# Editing a nanobody against a four-helix bundle

The surface this nanobody covers is a stretch of helices where aromatic and aliphatic side chains lie among a few polar and charged ones. It belongs to a four-helix bundle protein from Bacteroidota.

Target: MWPLYLADTKNFFIIARGSVTETMEHLSAAYDEKYIDENELNAGDAKCELVFKLVNGYINYLEKSKAQSK

Starting nanobody: DVQLVESGGGLVHPGGSLRLSCAASGRTSSIAAMGWFRQAPGKDREFVAAILDVIGFTYYADSVQGRFTISRDNDKNSVYLQMNSLKPEDTAVYYCAAFTLDIGDDGDYVSTYWGRGTQVTVSS

In silico complex, binder last:
């Protein structure tokens, strides 16, 4: 039986994924318009990329777990 | 490894407020999100709220939306849950969770770490 709290957790990660993507887009735009320097861009992108990998990993894990539970 | 310690639970009357804290230690640089879950006696564990690192995105269960606020302290890798307008239905053990990405020689993995929980009781 698939626990309901995992469904809510998956929803959190799915919505969060879109927010991470938007943040990376905003960082790129801020760099292009000179609001941040290259070091700030690289640091921000590295953090976002790590979080993006985790978010995708959790979504995939939860989808696999749900499929196995039917 | 990540260790999580919850605090701030207690007994409160309906309509009251409590603030839960969760302090993370250990490999905290791997933490990408933190959250709160709860489990009442005889019930399944329930998602309450979570917050994403870096961008601060928050998400709440419908049952607590508008009454609870999750926040974090970047300096201490701590997460907080401000609980207002508490109801008897909020009575539960509240667990802190940390969602991590572990990078290893044989690949990346996700992990979830749990605290031991803190009791919240809302009663007349």
């Amino acid at each position: 039986m698939w626990p309901l709290y995992l469904a809510d957790t998956k929803n959190f990660f799915i919505i969060a994924r879109g927010s991470v993507t938007e943040t990376m887009e905003h960082l790129s735009a801020a760099y292009d318009e000179k609001y941040i320097d290259e070091n700030e861009l690289n640091a921000g992108d590295a953090k976002c990329e790590l979080v993006f990998k985790l978010v995708n990993g959790y979504i995939n894990y939860l989808e696999k777990s749900k499929a196995q539970s039917k | 490894d990540v260790q999580l310690v919850e605090s701030g639970g207690g007994l409160v009357h309906p309509g009251g407020s409590l603030r839960l804290s969760c302090a993370a230690s250990g490999r905290t640089s791997s933490i990408a999100a933190m959250g709160w879950f709860r489990q009442a006696p005889g019930k399944d564990r329930e998602f309450v709220a979570a917050i994403l690192d870096v961008i601060g995105f928050t998400y709440y269960a419908d049952s607590v939306q508008g009454r609870f606020t999750i926040s974090r302290d970047n300096d201490k890798n701590s997460v907080y849950l401000q609980m207002n307008s508490l109801k008897p239905e909020d009575t539960a053990v509240y667990y802190c969770a940390a969602f991590t990405l572990d990078i290893g020689d044989d690949g990346d993995y996700v992990s979830t770490y749990w605290g031991r929980g803190t009791q919240v009781t809302v009663s007349s």

All structures and outcomes here are computed, and none has been tested experimentally. Numbering runs sequentially along each chain, without an antibody scheme. Each step edits the baseline, the best design so far.

## F57H + F99G

What do histidine in CDR2 and glycine in CDR3 do? They bring a large predicted loss. The binder's F57 lies against target F12, I15, A16 and S19, and its F99 against T9, F13 and Y58. The variant cannot be placed reliably, perhaps because both nonpolar rings are gone.

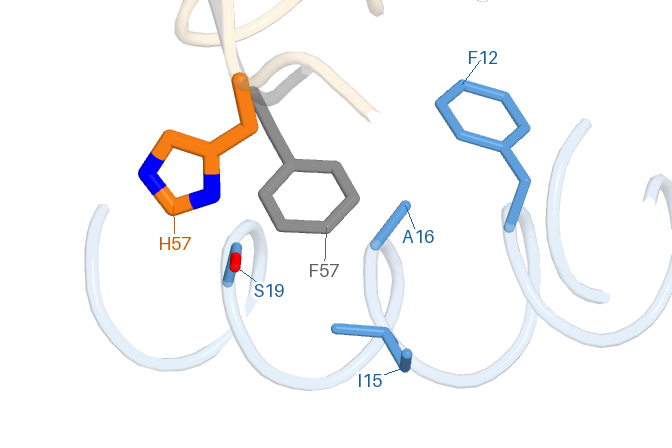
F57H overlaid on the earlier pose near target F12, I15, A16 and S19, with the old side chain gray, the new orange and target residues blue. Only one of the repeated predictions is pictured each time, with dashes for its possible hydrogen bonds; the text goes by what most predictions agree on, which may be fewer bonds.

## L52I + F99L

How about two swaps that stay hydrophobic? These are expected to hurt badly. The binder's L52 normally meets target V51 and V55, but with its branching shifted and the F99 ring removed, no dependable pose emerges. Shape may matter as well as greasiness.

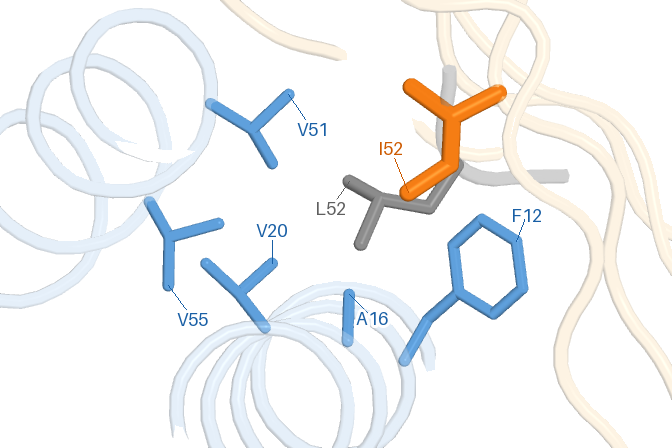
L52I near target F12, V51 and V55.

## A50F + I55L

What follows from a new ring and a leucine in CDR2? The pair is predicted to weaken binding. Binder position 50 shifts from target F12 to F13, and 55 leaves S19, V20 and T23 for C48 and V51. Framework F47 loses target Y5 and D8, suggesting the nanobody sits differently.

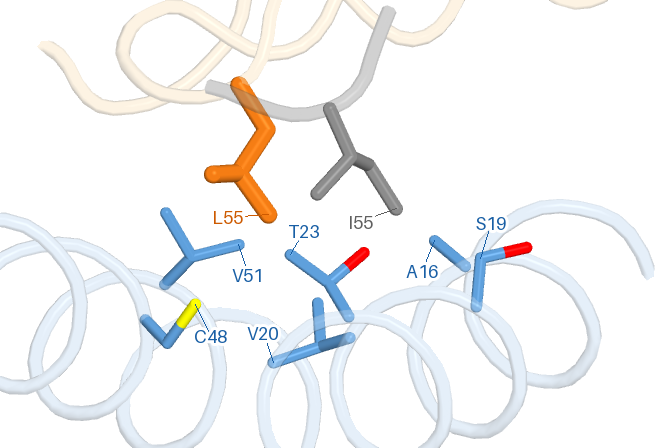
I55L among target S19, V20, T23, C48 and V51.

## L101Q + D108G

What if CDR3 trades away a leucine and a charge? Predicted binding drops steeply. In the baseline, L101 touches target L54 and D108 forms a salt bridge with target K53. The variant has no trustworthy pose, and neither edit can be singled out.

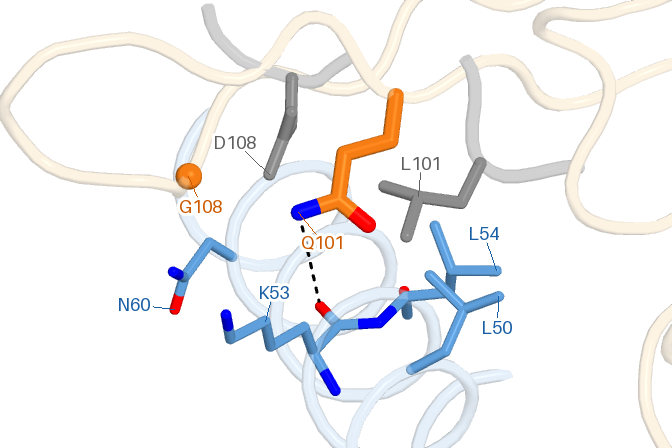
L101Q + D108G near target L50, K53 and L54.

## A32F

How does phenylalanine fare in CDR1? It is expected to hurt. Alanine touches only target L54, while the ring also reaches F13, V55 and Y58. However, the binder loses the A33 contact with F12, the F47 contact with T9 and the D108 salt bridge, so fitting the ring may cost more than it returns here.

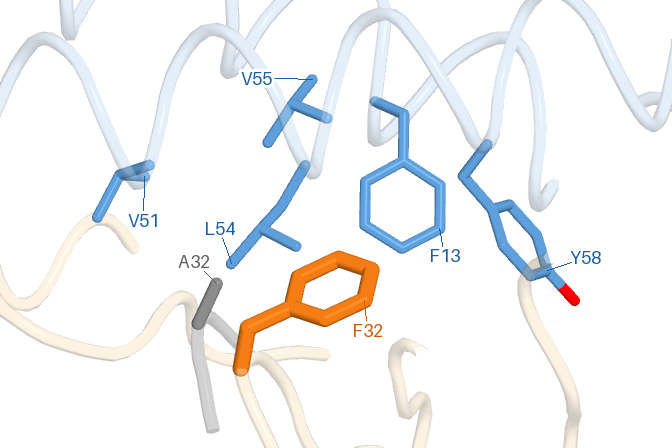
A32F beside target F13, L54, V55 and Y58.

## T100M

Does methionine at this CDR3 position matter? Predicted binding is essentially unchanged. Threonine grazes target Y58, and M100 hydrogen-bonds to it through the backbone, which needs no particular side chain. The baseline keeps T100.

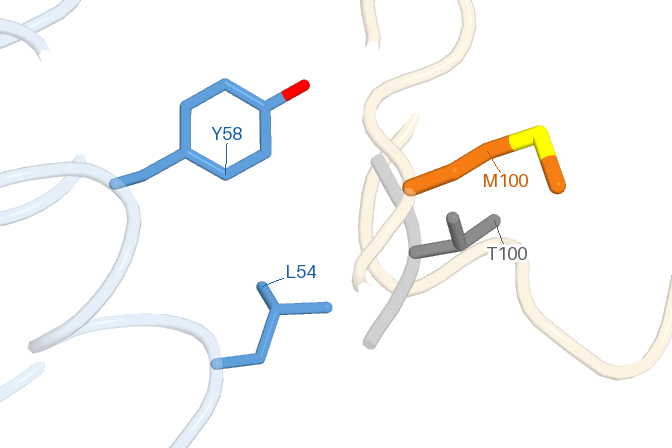
T100M near target L54 and Y58.

## L101G

What happens when this CDR3 side chain is removed? The edit is predicted to boost binding greatly, and it joins the baseline. G101 hardly reaches target L54, and the binder's D108 loses its salt bridge to K53. These losses don't explain the gain; glycine may relieve crowding or let the loop bend more comfortably.

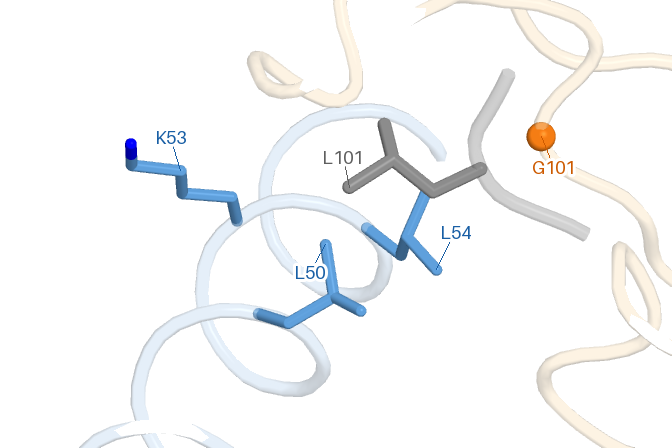
L101G near target L50, K53 and L54.

## A33W + D106W

What about tryptophans in CDR1 and CDR3? A heavy predicted loss follows. The binder's small A33 sits against target F12 and F13, while D106 only skims K53. No reliable pose remains. Crowding at 33 is plausible, though untested alone.

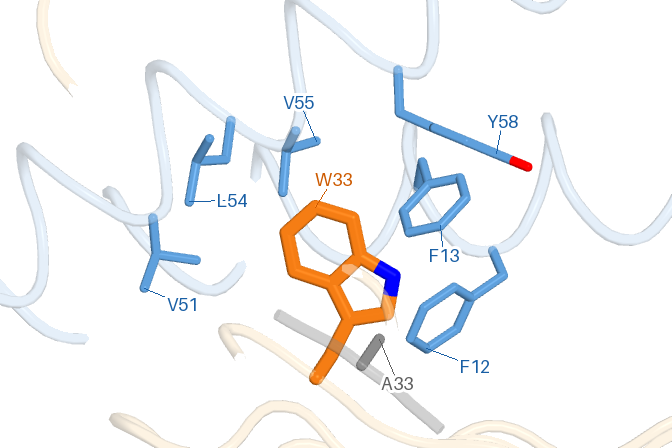
A33W among target F12, F13, L54 and Y58.

## A32F + S111N

How does the CDR1 ring do alongside asparagine in CDR3? This pair is predicted to strengthen binding and is carried forward. F32 again extends from target L54 to F13, V55 and Y58, while N111 gives up serine's backbone hydrogen bond to Y58.

The salt bridge that A32F disrupted earlier is already gone, and G101 might leave more room. But both background and partner edit differ, so the ring cannot claim the credit.

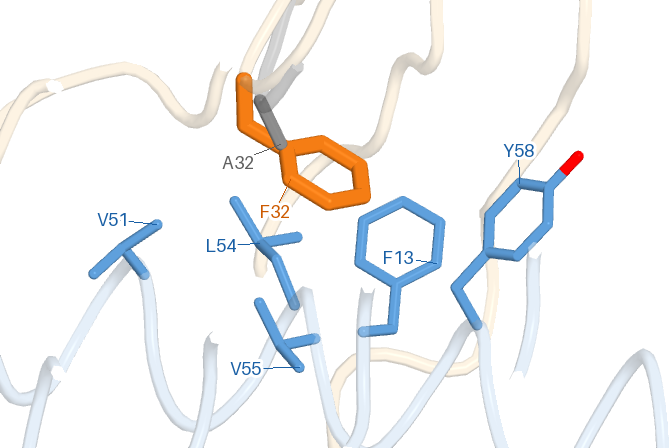
A32F beside target F13, L54, V55 and Y58.

## A50L + N111Y

What do larger residues at 50 and 111 bring? They are predicted to diminish binding sharply. Like phenylalanine before it, L50 meets target F13 instead of F12, while Y111, like asparagine, only brushes Y58. The binder's L52 loses V55 and I55 loses S19, hinting that bulk displaces CDR2.

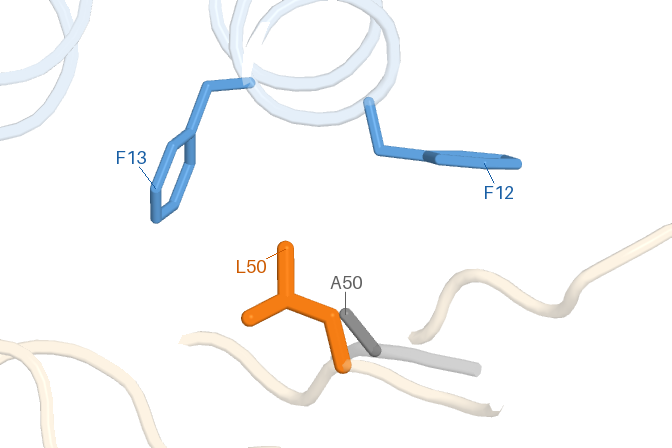
A50L beside target F12 and F13.

## V54D

How does an acid fare in CDR2? The result is a predicted loss. The binder's V54 rests against target K47, but aspartate makes no lasting contact despite the opposite charge, and neighboring I55 loses S19 and V20. Valine probably suits the hydrocarbon part of the lysine.

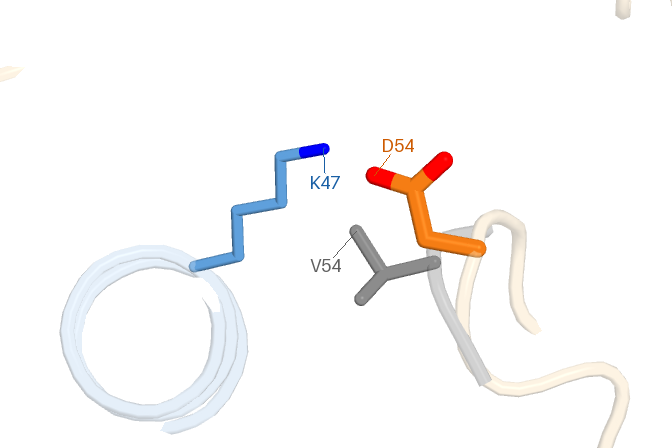
V54D beside target K47.

## A50Y + I55H

What if CDR2 takes two polar rings? Binding is predicted to weaken severely. The binder's A50 sits against target F12, and I55 against S19, V20 and T23; with both replaced, the pose is uncertain. Crowding at 50 and poorer nonpolar packing at 55 could each contribute.

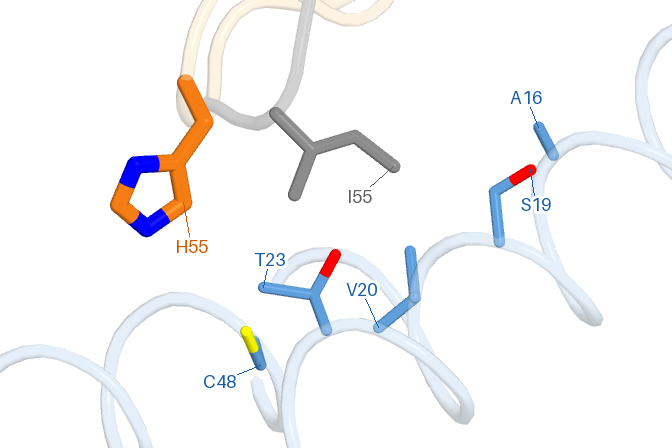
I55H near target S19, V20 and T23.

## I55V + T112Y

How do a shorter CDR2 residue and a CDR3 tyrosine combine? They are expected to hurt considerably. V55 keeps target V20 and T23 but loses S19. Y112 leans on target Y58 and hydrogen-bonds to it through the backbone, where threonine already had a hydrogen bond. N111 gains one too, so the contacts hardly explain so large a drop.

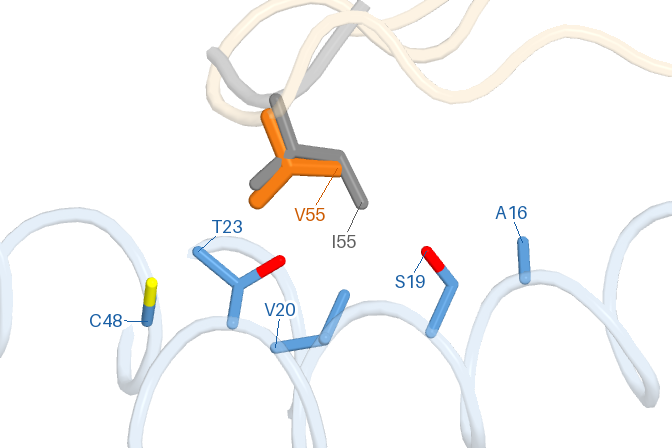
I55V near target S19, V20 and T23.

## Y59F

What is one CDR2 hydroxyl worth? Removing it gives a large predicted loss. F59 retains target F12 and I15 and adds A16, but the binder's I55 loses S19 and T23, and F47 loses T9. A wholly nonpolar ring may settle differently and pull its neighbors out of place.

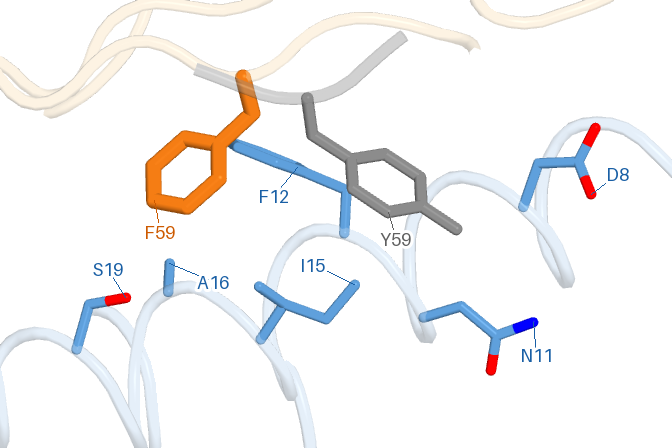
Y59F near target F12, I15 and A16.

## V110P

What does proline do in CDR3? It leaves predicted binding about level. P110 keeps valine's contacts with target Y58 and Y61, dropping G57. Either compact nonpolar residue seems to serve, and the baseline retains valine.

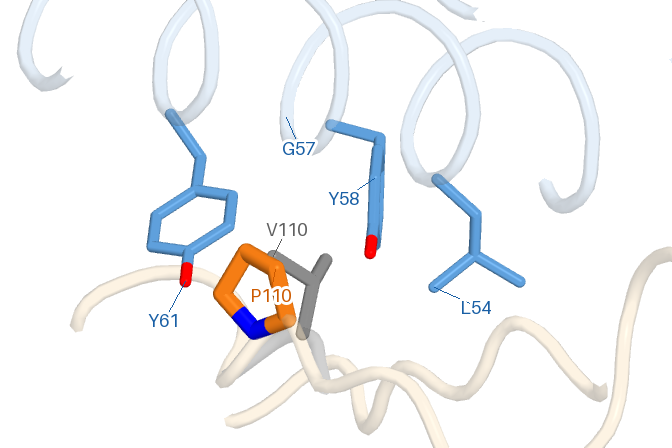
V110P beside target G57, Y58 and Y61.

## I51L + F99D

What comes of leucine in CDR2 with aspartate in CDR3? The predicted loss is severe. The binder's I51 has only glancing contact with target F12, whereas F99 nestles against T9, F13 and Y58. The variant has no convincing pose, possibly because a charge suits that aromatic patch poorly.

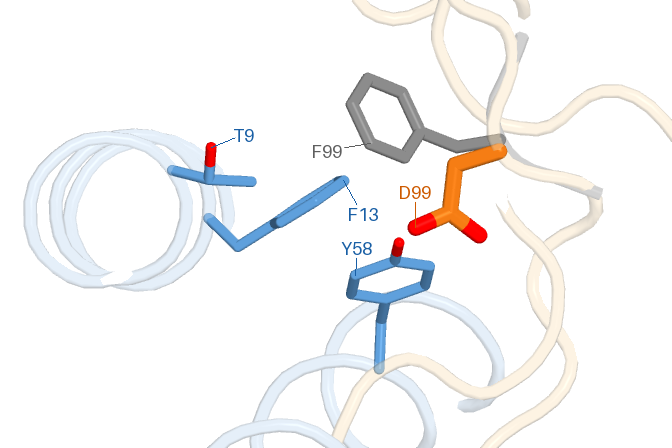
F99D overlaid on the earlier pose near target T9, F13 and Y58.

## F99Q

And glutamine alone at 99? It too is predicted to weaken binding drastically, leaving the nanobody's placement unresolved. This isolates the position: an amide apparently cannot replace the ring against target T9, F13 and Y58, consistent with the paired glycine, leucine and aspartate edits.

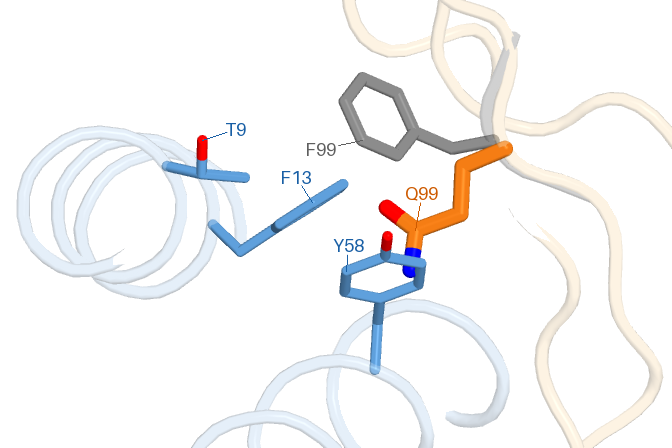
F99Q overlaid on the earlier pose near target T9, F13 and Y58.

## Y59K + T112D

How do new charges in CDR2 and CDR3 fare? They are expected to help, and both enter the baseline. K59 keeps tyrosine's contacts with target F12 and I15, plausibly through its hydrocarbon stem, and like tyrosine has a polar tip. D112 hydrogen-bonds to target Y58, as threonine does, and also sits snugly against it. The binder's F47 loses T9. Either edit could drive the gain.

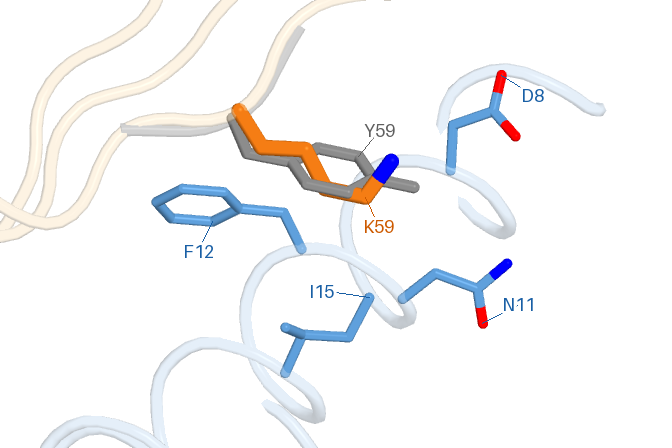
Y59K near target D8, N11, F12 and I15.

## What this target wants

The best design carries A32F + Y59K + L101G + S111N + T112D and is predicted to bind far more strongly than the start, with a confidently modelled interface.

Final nanobody: DVQLVESGGGLVHPGGSLRLSCAASGRTSSIFAMGWFRQAPGKDREFVAAILDVIGFTKYADSVQGRFTISRDNDKNSVYLQMNSLKPEDTAVYYCAAFTGDIGDDGDYVNDYWGRGTQVTVSS

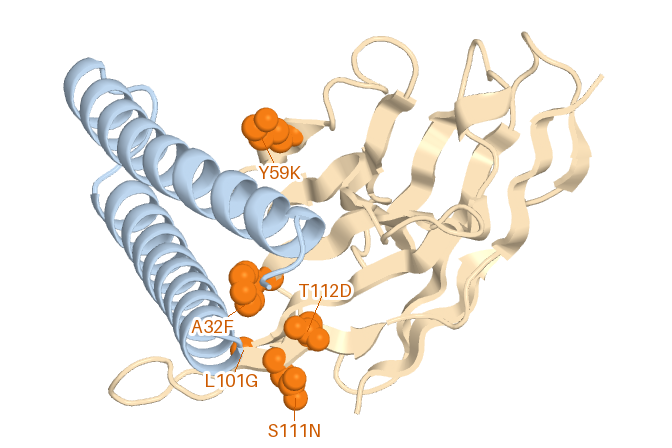
The final complex, with the target pale blue, the binder pale orange and side chains that differ from the start as orange spheres.

The predictions favor nonpolar cover for target F12, F13 and Y58. Phenylalanine at binder position 99 has the clearest support, with F32 sharing its patch and F57 covering F12. Aliphatic L52, V54 and I55 extend the interface to target V51, K47 and V20, while framework F37, R45 and W114 meet target Y5.

They also favor glycine at binder 101, valine or proline at 110, and a polar-tipped side chain at 59. Small residues at 33 and 50 and aspartate at 112 look preferable, though that evidence comes only from paired edits.

The changes to avoid, by these predictions, are losing the ring at 99, aspartate at 54, phenylalanine at 59 and probably bulk at 33 or 50. The salt bridge to target K53 appears dispensable, and added contacts alone are a poor guide to predicted binding.